How can a binder cover exposed rings and still satisfy the polar groups beside them? That is the problem at this site on a transglycosylase SLT domain-containing protein from the Terrabacteria group, where helices and a loop present aromatic, proline and hydrogen-bonding residues together. The binder is a nanobody, numbered sequentially along its chain rather than by an antibody scheme. Every structure and outcome here comes from computation, not measurement.

Target sequence: MQDLIRGAFQPLGDGAVNWAEKIAWCESRYDPNAVNSESDAAGLFQFLPSTWAGTPFASASPFDPSANAHAAAWLLQTYGPNQWECNGVVSG

Starting nanobody: QVQLVESGGGLVQPRGSLRLSCAASGFTVGRYFTSWYRQAPGKEREMVSTIVPNGDYTNYSDSVKGRFTISRDNAKNTVYLHMNSLKPEDTAVYYCNANLKRGNPWGQGTQVTVSS

Predicted structure:
């Protein structure tokens, strides 16, 4: 799972790669099938259904770890790291 | 100045093929996610295909999977959409867009019309 995350974030630089590894562990513990039963947040980077629908990867499953990781890289590059609750934990 | 210019649209018969081009200037297209969107009259703009910065992953809407292929030529700073097996439902204005920061500009688009 870490190699997949590294590949998806590599174009954004080593800082983004290191950040993403920490975020994915905090959000899902690298489980591509993770679901938060209260929010329905899904997959490796714990996308809310509404957030997922707004990405250019909406036609893919959020449980596809390649799609999820690339969507997360897209979201980070577009809107920054504050889209993830765990950002406050891993950045602090 | 950042600019994306779409071209290559036209009138085509069903089952025909077309290649759209998205020429970027003012930024390196390979450092961003580039997407093709389309908007038919009376409909909302919808994502068609996306290519990631290093080009090793592509995504397609269900309606175009197996028929359309996105590609990028970094030397020409240009992204392409190869459209095959075209259907009347593919009739729309096609736009390309990069995930630059907030306020990403949309181009004028290129009209694709598939006759029935």
């Amino acid at each position: 799972m870490q190699d997949l995350i590294r590949g998806a974030f590599q174009p954004l630089g080593d800082g983004a790669v290191n950040w993403a590894e920490k975020i994915a562990w905090c959000e899902s513990r690298y489980d591509p099938n993770a679901v938060n039963s209260e929010s329905d947040a899904a997959g490796l980077f714990q996308f809310l259904p509404s957030t997922w629908a707004g990405t250019p990867f909406a036609s893919a499953s959020p449980f596809d770890p390649s799609a999820n990781a690339h969507a997360a890289a897209w979201l980070l590059q577009t809107y920054g790291p504050n889209q993830w609750e765990c950002n406050g934990v891993v950045s602090g | 100045q950042v600019q994306l210019v779409e071209s290559g649209g036209g009138l085509v018969q069903p089952r025909g093929s077309l290649r759209l081009s998205c020429a970027a200037s003012g930024f390196t297209v390979g450092r961003y996610f580039t997407s093709w969107y389309r908007q038919a009259p009376g409909k909302e703009r919808e994502m068609v295909s996306t290519i990631v910065p290093n080009g090793d992953y592509t995504n397609y809407s269900d309606s175009v999977k197996g028929r359309f292929t996105i590609s990028r030529d970094n030397a020409k700073n240009t992204v392409y959409l190869h459209m095959n097996s075209l259907k009347p439902e593919d009739t729309a204005v096609y736009y390309c867009n990069a995930n630059l920061k907030r306020g990403n500009p949309w181009g004028q688009g290129t009209q694709v019309t598939v006759s029935s």

Initially, the binder's CDR1 lies against target Phe57, Ala73, Trp74 and Gln77. CDR2 reaches from target Pro11 across His70 to the loop carrying Pro56 and Ser59, while CDR3 meets target Trp74, Gln77 and Thr78. Every edit is in the binder, and each mutant is made from the running best and compared with it.

## Val52Ile

What is the predicted binding consequence of Val52Ile? Reduced binding. Val52 in CDR2 nestles against target Phe57 and His70, whereas the isoleucine mutant has no reliable pose. There may be too little room between those rings for an extra carbon. Valine stays.

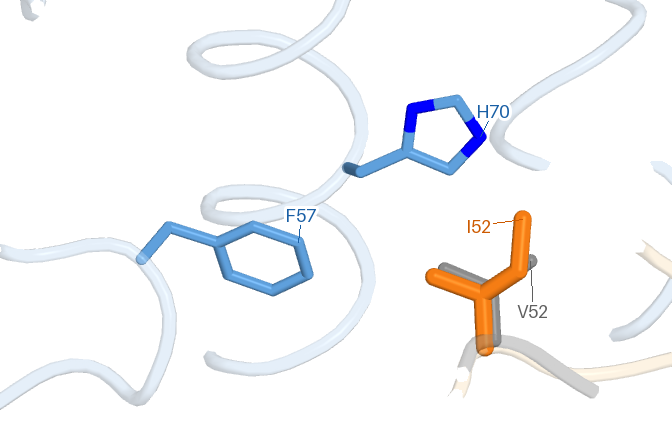
Val52Ile beside target Phe57 and His70, with the old side chain gray, the new one orange and the target's residues blue. Only one of the repeated predictions is pictured each time, with dashes for its possible hydrogen bonds; the text goes by what most predictions agree on, which may be fewer bonds.

## Ser35Thr

Is Ser35Thr a neutral change for predicted binding? No, it is beneficial, and the mutant becomes the running best. Both side chains at this CDR1 position only graze target Pro56, so the contacts do not explain the gain.

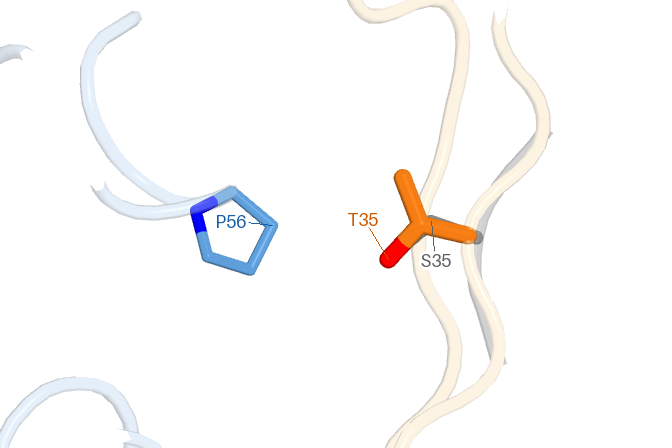
Ser35Thr near target Pro56.

## Asn99Asp

True or false: Asn99Asp is expected to cost the binder some binding? True, a great deal. Asn99 in CDR3 rests on target Trp74 and hydrogen-bonds to Gln77 and Thr78; with aspartate, no convincing pose emerges. The shape is similar, but a hydrogen-bond donor gives way to a negative charge, probably costly to bury here.

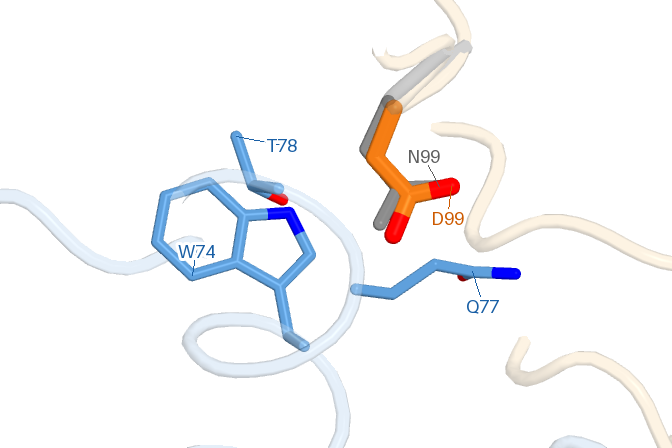
Asn99Asp laid onto the earlier pose, with target Trp74, Gln77 and Thr78.

## Asp56His

Does Asp56His favour or disfavour modelled binding? It strongly disfavours it. Asp56 in CDR2 only brushes target His70, yet the mutant cannot be placed with confidence. So light a contact explains little; aspartate may help shape the binder's loop.

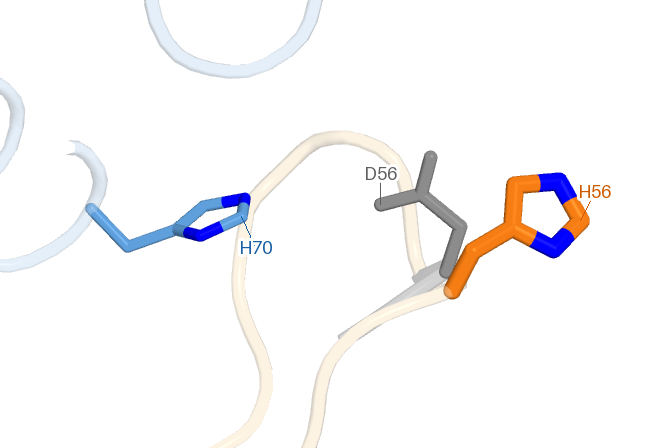
Asp56His laid onto the earlier pose, near target His70.

## Phe33Asn

Is Phe33Asn worth pursuing for binding? No, it is predicted to bind far worse. Phe33 in CDR1 sits among target Phe57, Ala73 and Trp74, and the mutant's placement is uncertain. A small polar amide presumably cannot cover this hydrophobic patch as a ring does.

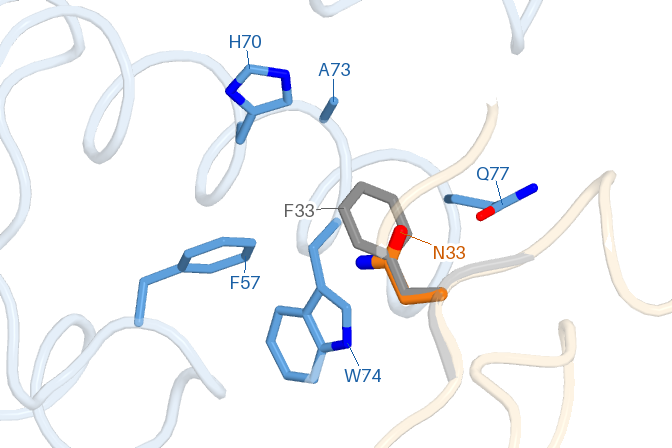
Phe33Asn laid onto the earlier pose, with target Phe57, His70, Ala73, Trp74 and Gln77.

## Asn54Trp

Would Asn54Trp be expected to bind better or worse than the running best? Neither; about the same. Tryptophan lies against target Pro11 at this CDR2 position, as asparagine does, while binder Val52 loses touch with target Phe57. The larger surface brings no net gain, and asparagine stays.

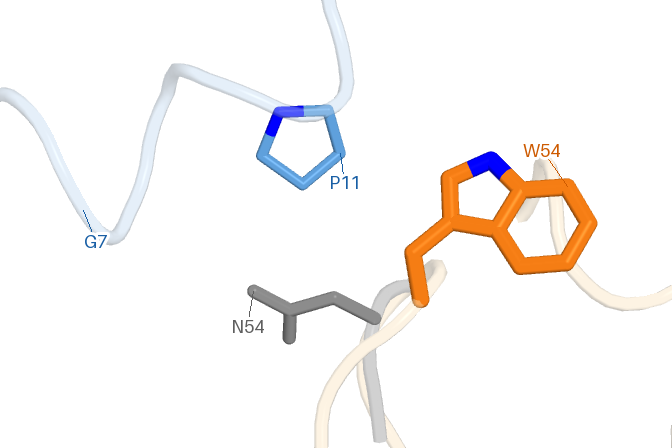
Asn54Trp beside target Gly7 and Pro11.

## Asn99Thr

What does Asn99Thr do to computed binding? It leaves it essentially unaltered and is not kept. Threonine retains the contact with target Trp74 and the hydrogen bond to Gln77, also leaning against Gln77, but drops the bond to Thr78. That bond appears dispensable.

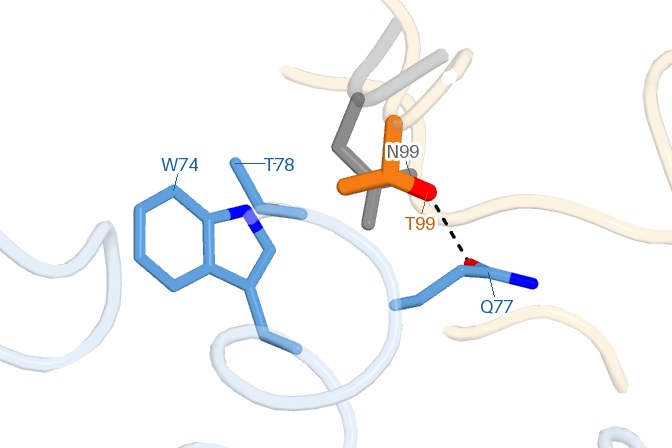
Asn99Thr with target Trp74, Gln77 and Thr78.

## Tyr57Val

Is Tyr57Val neutral as far as predicted binding goes? No, it is highly detrimental. The binder's Tyr57, in CDR2, spreads across target Phe57, Ser66, Ala67 and His70. The mutant has no dependable pose, probably because valine is too short to span that surface.

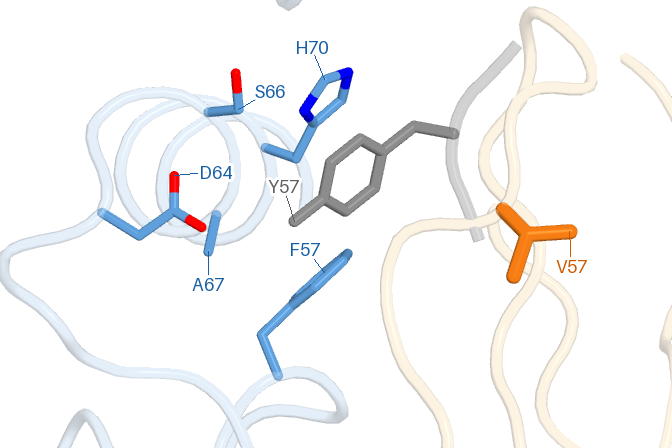
Tyr57Val laid onto the earlier pose, with target Phe57, Ser66, Ala67 and His70.

## Asn99Ser

True or false: Asn99Ser would lose some binding in the model? False; it gains predicted binding and becomes the running best. Serine keeps the hydrogen bond to target Gln77 while giving up asparagine's contacts with Trp74 and Thr78, and binder Thr35 now settles against target Pro56. A smaller neutral donor may let the surfaces seat more closely.

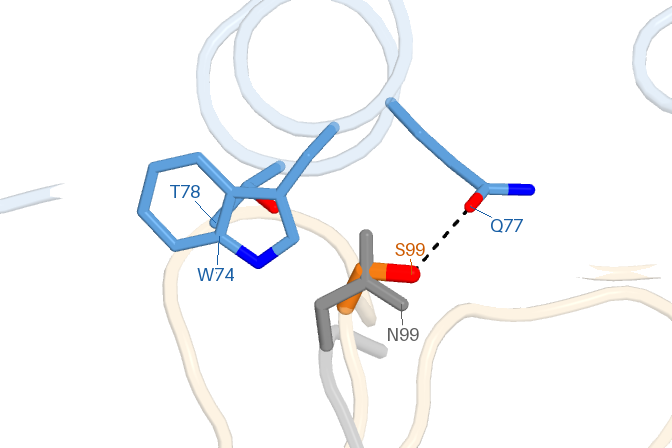
Asn99Ser with target Trp74, Gln77 and Thr78.

## Lys101Leu

Does Lys101Leu help or hinder predicted binding? It hinders it. Lys101 in CDR3 skims target Gln77 and Thr78, while leucine lies against target Tyr79 instead. The new hydrophobic contact does not pay, perhaps because a flexible, charged side chain better suits this edge. Lysine stays.

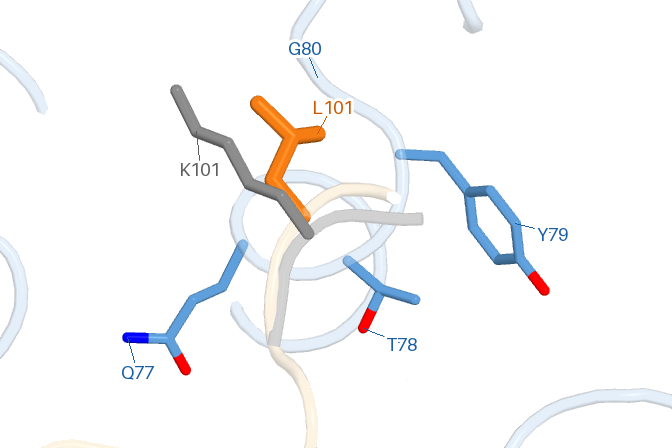
Lys101Leu near target Gln77, Thr78 and Tyr79.

## Thr50Asn + Asn54Leu + Ser99Asn + Lys101Phe

Is Thr50Asn + Asn54Leu + Ser99Asn + Lys101Phe worth pursuing? No, its predicted binding is much worse. In CDR2, Asn50 keeps threonine's contact with target Pro56 but not Phe57, and Leu54 scarcely reaches target Pro11. In CDR3, Asn99 regains target Trp74 and Thr78, while Phe101 finds no lasting partner.

Elsewhere, binder Arg102 gains a hydrogen bond to the target's Thr78 backbone, but binder Phe33 loses target His70 and binder Asn59 loses its bond to target Ser59. No single edit can be assigned the whole loss.

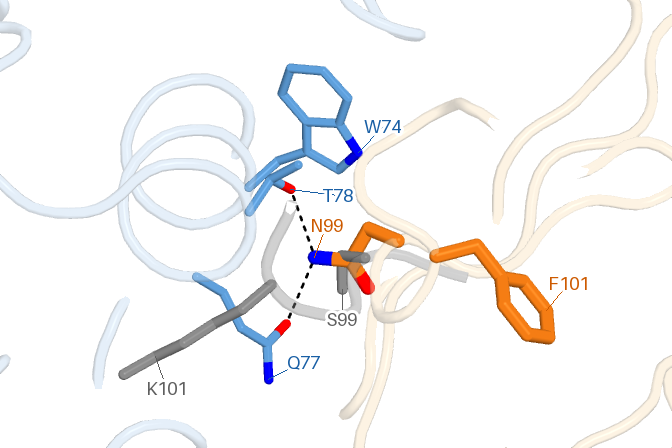
Ser99Asn and Lys101Phe with target Trp74, Gln77 and Thr78.

## Tyr32Phe + Phe33Leu + Tyr57Glu + Ser99Tyr

Would Tyr32Phe + Phe33Leu + Tyr57Glu + Ser99Tyr bind better or worse in the model? Far worse, with no trustworthy pose. Beforehand, binder Tyr32 in CDR1 and Ser99 engage target Gln77, and the binder's rings at 33 and 57 cover target Phe57 and His70. Removing those rings and enlarging residue 99 are plausible causes, but their effects cannot be separated.

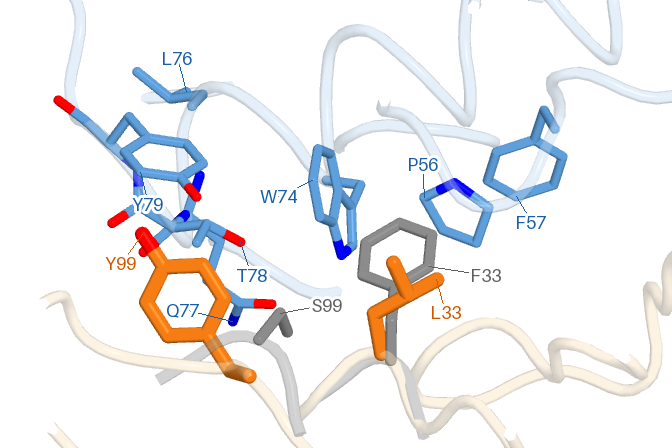
Phe33Leu and Ser99Tyr laid onto the earlier pose, with target Phe57, Trp74, Gln77 and Thr78.

## Asn54Lys

How does Asn54Lys affect predicted binding? It greatly reduces it. Asparagine rests against target Pro11, and the lysine mutant has no well-defined pose. Since tryptophan is tolerated, size alone is an unlikely cause; the charge may be poorly accommodated among these particular neighbours.

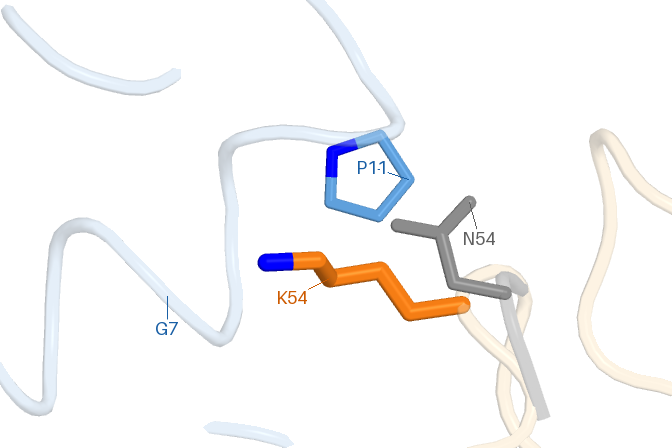
Asn54Lys laid onto the earlier pose, beside target Gly7 and Pro11.

## Arg102Gly

Is Arg102Gly a neutral change for computed binding? Yes, neutral, and the running best stands. Arg102 in CDR3 has only glancing contact with target Thr78, while glycine makes a hydrogen bond with it, backbone to backbone. The arginine side chain seems to contribute little.

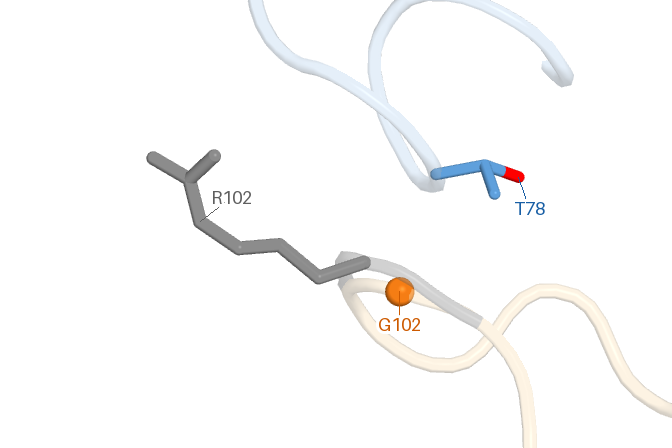
Arg102Gly beside target Thr78.

## Ser99Leu

True or false: Ser99Leu is predicted to sacrifice binding? True, and the loss is large. Leucine cannot make serine's hydrogen bond to target Gln77, and the mutant yields no credible pose. Along with the asparagine, threonine and aspartate results, this suggests a need for a compact, uncharged polar group.

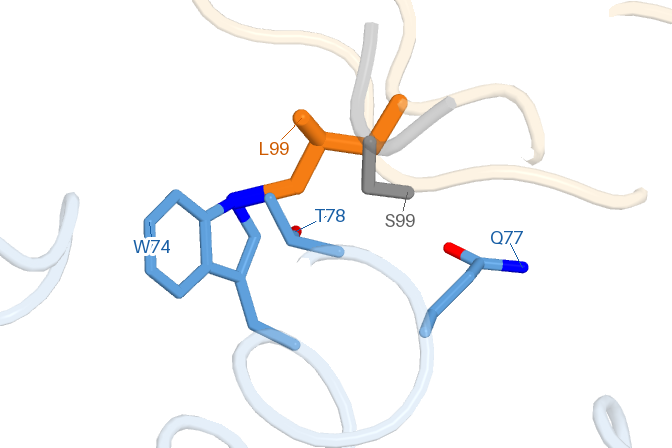
Ser99Leu with target Trp74, Gln77 and Thr78.

## Phe33Tyr + Val52Ser + Asn54Lys + Arg102Gly

Does Phe33Tyr + Val52Ser + Asn54Lys + Arg102Gly favour or disfavour predicted binding? It favours it, and all four edits enter the running best. Tyr33 keeps the ring's contacts with target Phe57, His70, Ala73 and Trp74, adding hydrogen bonds to the backbone and side chain of His70. Ser52 touches target His70 more lightly than valine does, possibly leaving room for that hydroxyl. Lys54 lies along target Pro11 and hydrogen-bonds to the Gly7 backbone, while Gly102, like arginine, only grazes target Thr78.

No edit can take the credit alone. Asn54Lys by itself is strongly disfavoured, so its effect evidently depends on the accompanying edits.

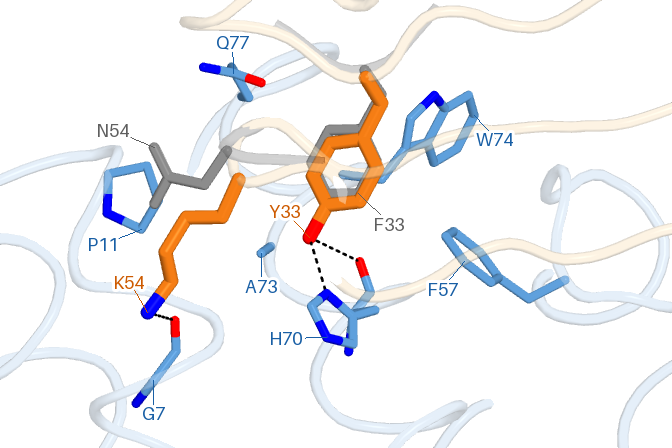
Phe33Tyr and Asn54Lys with target Gly7, Pro11, Phe57, His70 and Trp74.

## Asp56Gln

Is Asp56Gln worth pursuing for binding? No, it is expected to bind worse. Glutamine makes fuller contact with target His70 than aspartate does, but binder Lys54 loses its hydrogen bond to the target's Gly7 backbone. Histidine is also disfavoured here, before lysine is present, so aspartate may support the loop more generally. It stays.

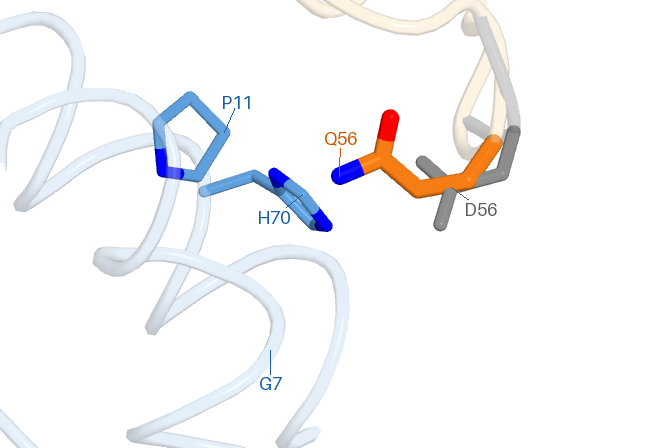
Asp56Gln with target Gly7, Pro11 and His70.

## Tyr33Gly

Would Tyr33Gly be predicted to bind better or worse than the running best? Much worse, and its pose is unresolved. Glycine removes both the ring that meets target Phe57, Ala73 and Trp74 and the hydroxyl available to His70. As with asparagine, leaving this patch uncovered is the likely cause, so tyrosine stays.

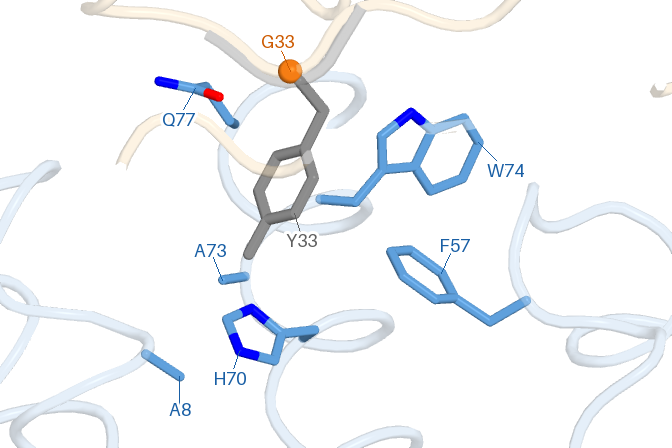
Tyr33Gly laid onto the earlier pose, with target Phe57, His70, Ala73 and Trp74.

## What the target asks of a binder

The overall best carries Phe33Tyr + Ser35Thr + Val52Ser + Asn54Lys + Asn99Ser + Arg102Gly. Its interface is modelled with confidence, and its predicted binding is far better than the starting design's.

Final sequence: QVQLVESGGGLVQPRGSLRLSCAASGFTVGRYYTTWYRQAPGKEREMVSTISPKGDYTNYSDSVKGRFTISRDNAKNTVYLHMNSLKPEDTAVYYCNASLKGGNPWGQGTQVTVSS

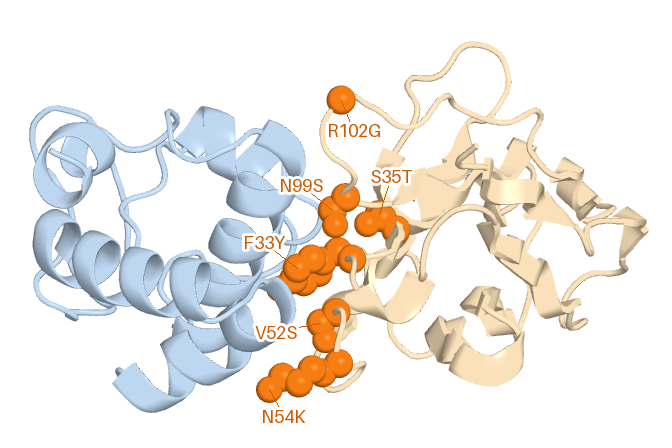
The whole final complex, with the target pale blue, the binder pale orange and side chains that differ from the start as orange spheres.

The predictions favour aromatic rings at binder positions 33 and 57, covering the target surface around Phe57 and His70. At binder position 99 they favour a small neutral hydrogen-bond donor for target Gln77, with serine the best of those tried. They also favour threonine at 35, which joins binder Met47 and Thr50 against target Pro56, and retaining Asp56 and Lys101 despite their light contacts. Hydrogen bonds from binder Arg31 to target Gln77, and from binder Asn59 and Tyr60 to the target's loop, complete the interface, although those residues are never edited.

Binder Tyr33, Ser52, Lys54 and Gly102 are supported as a set, which adds hydrogen bonds to target His70 and Gly7. The predictions argue against shrinking the binder's rings at 33 or 57, placing isoleucine at 52, putting a negative charge or hydrophobic bulk at 99, and introducing Lys54 alone.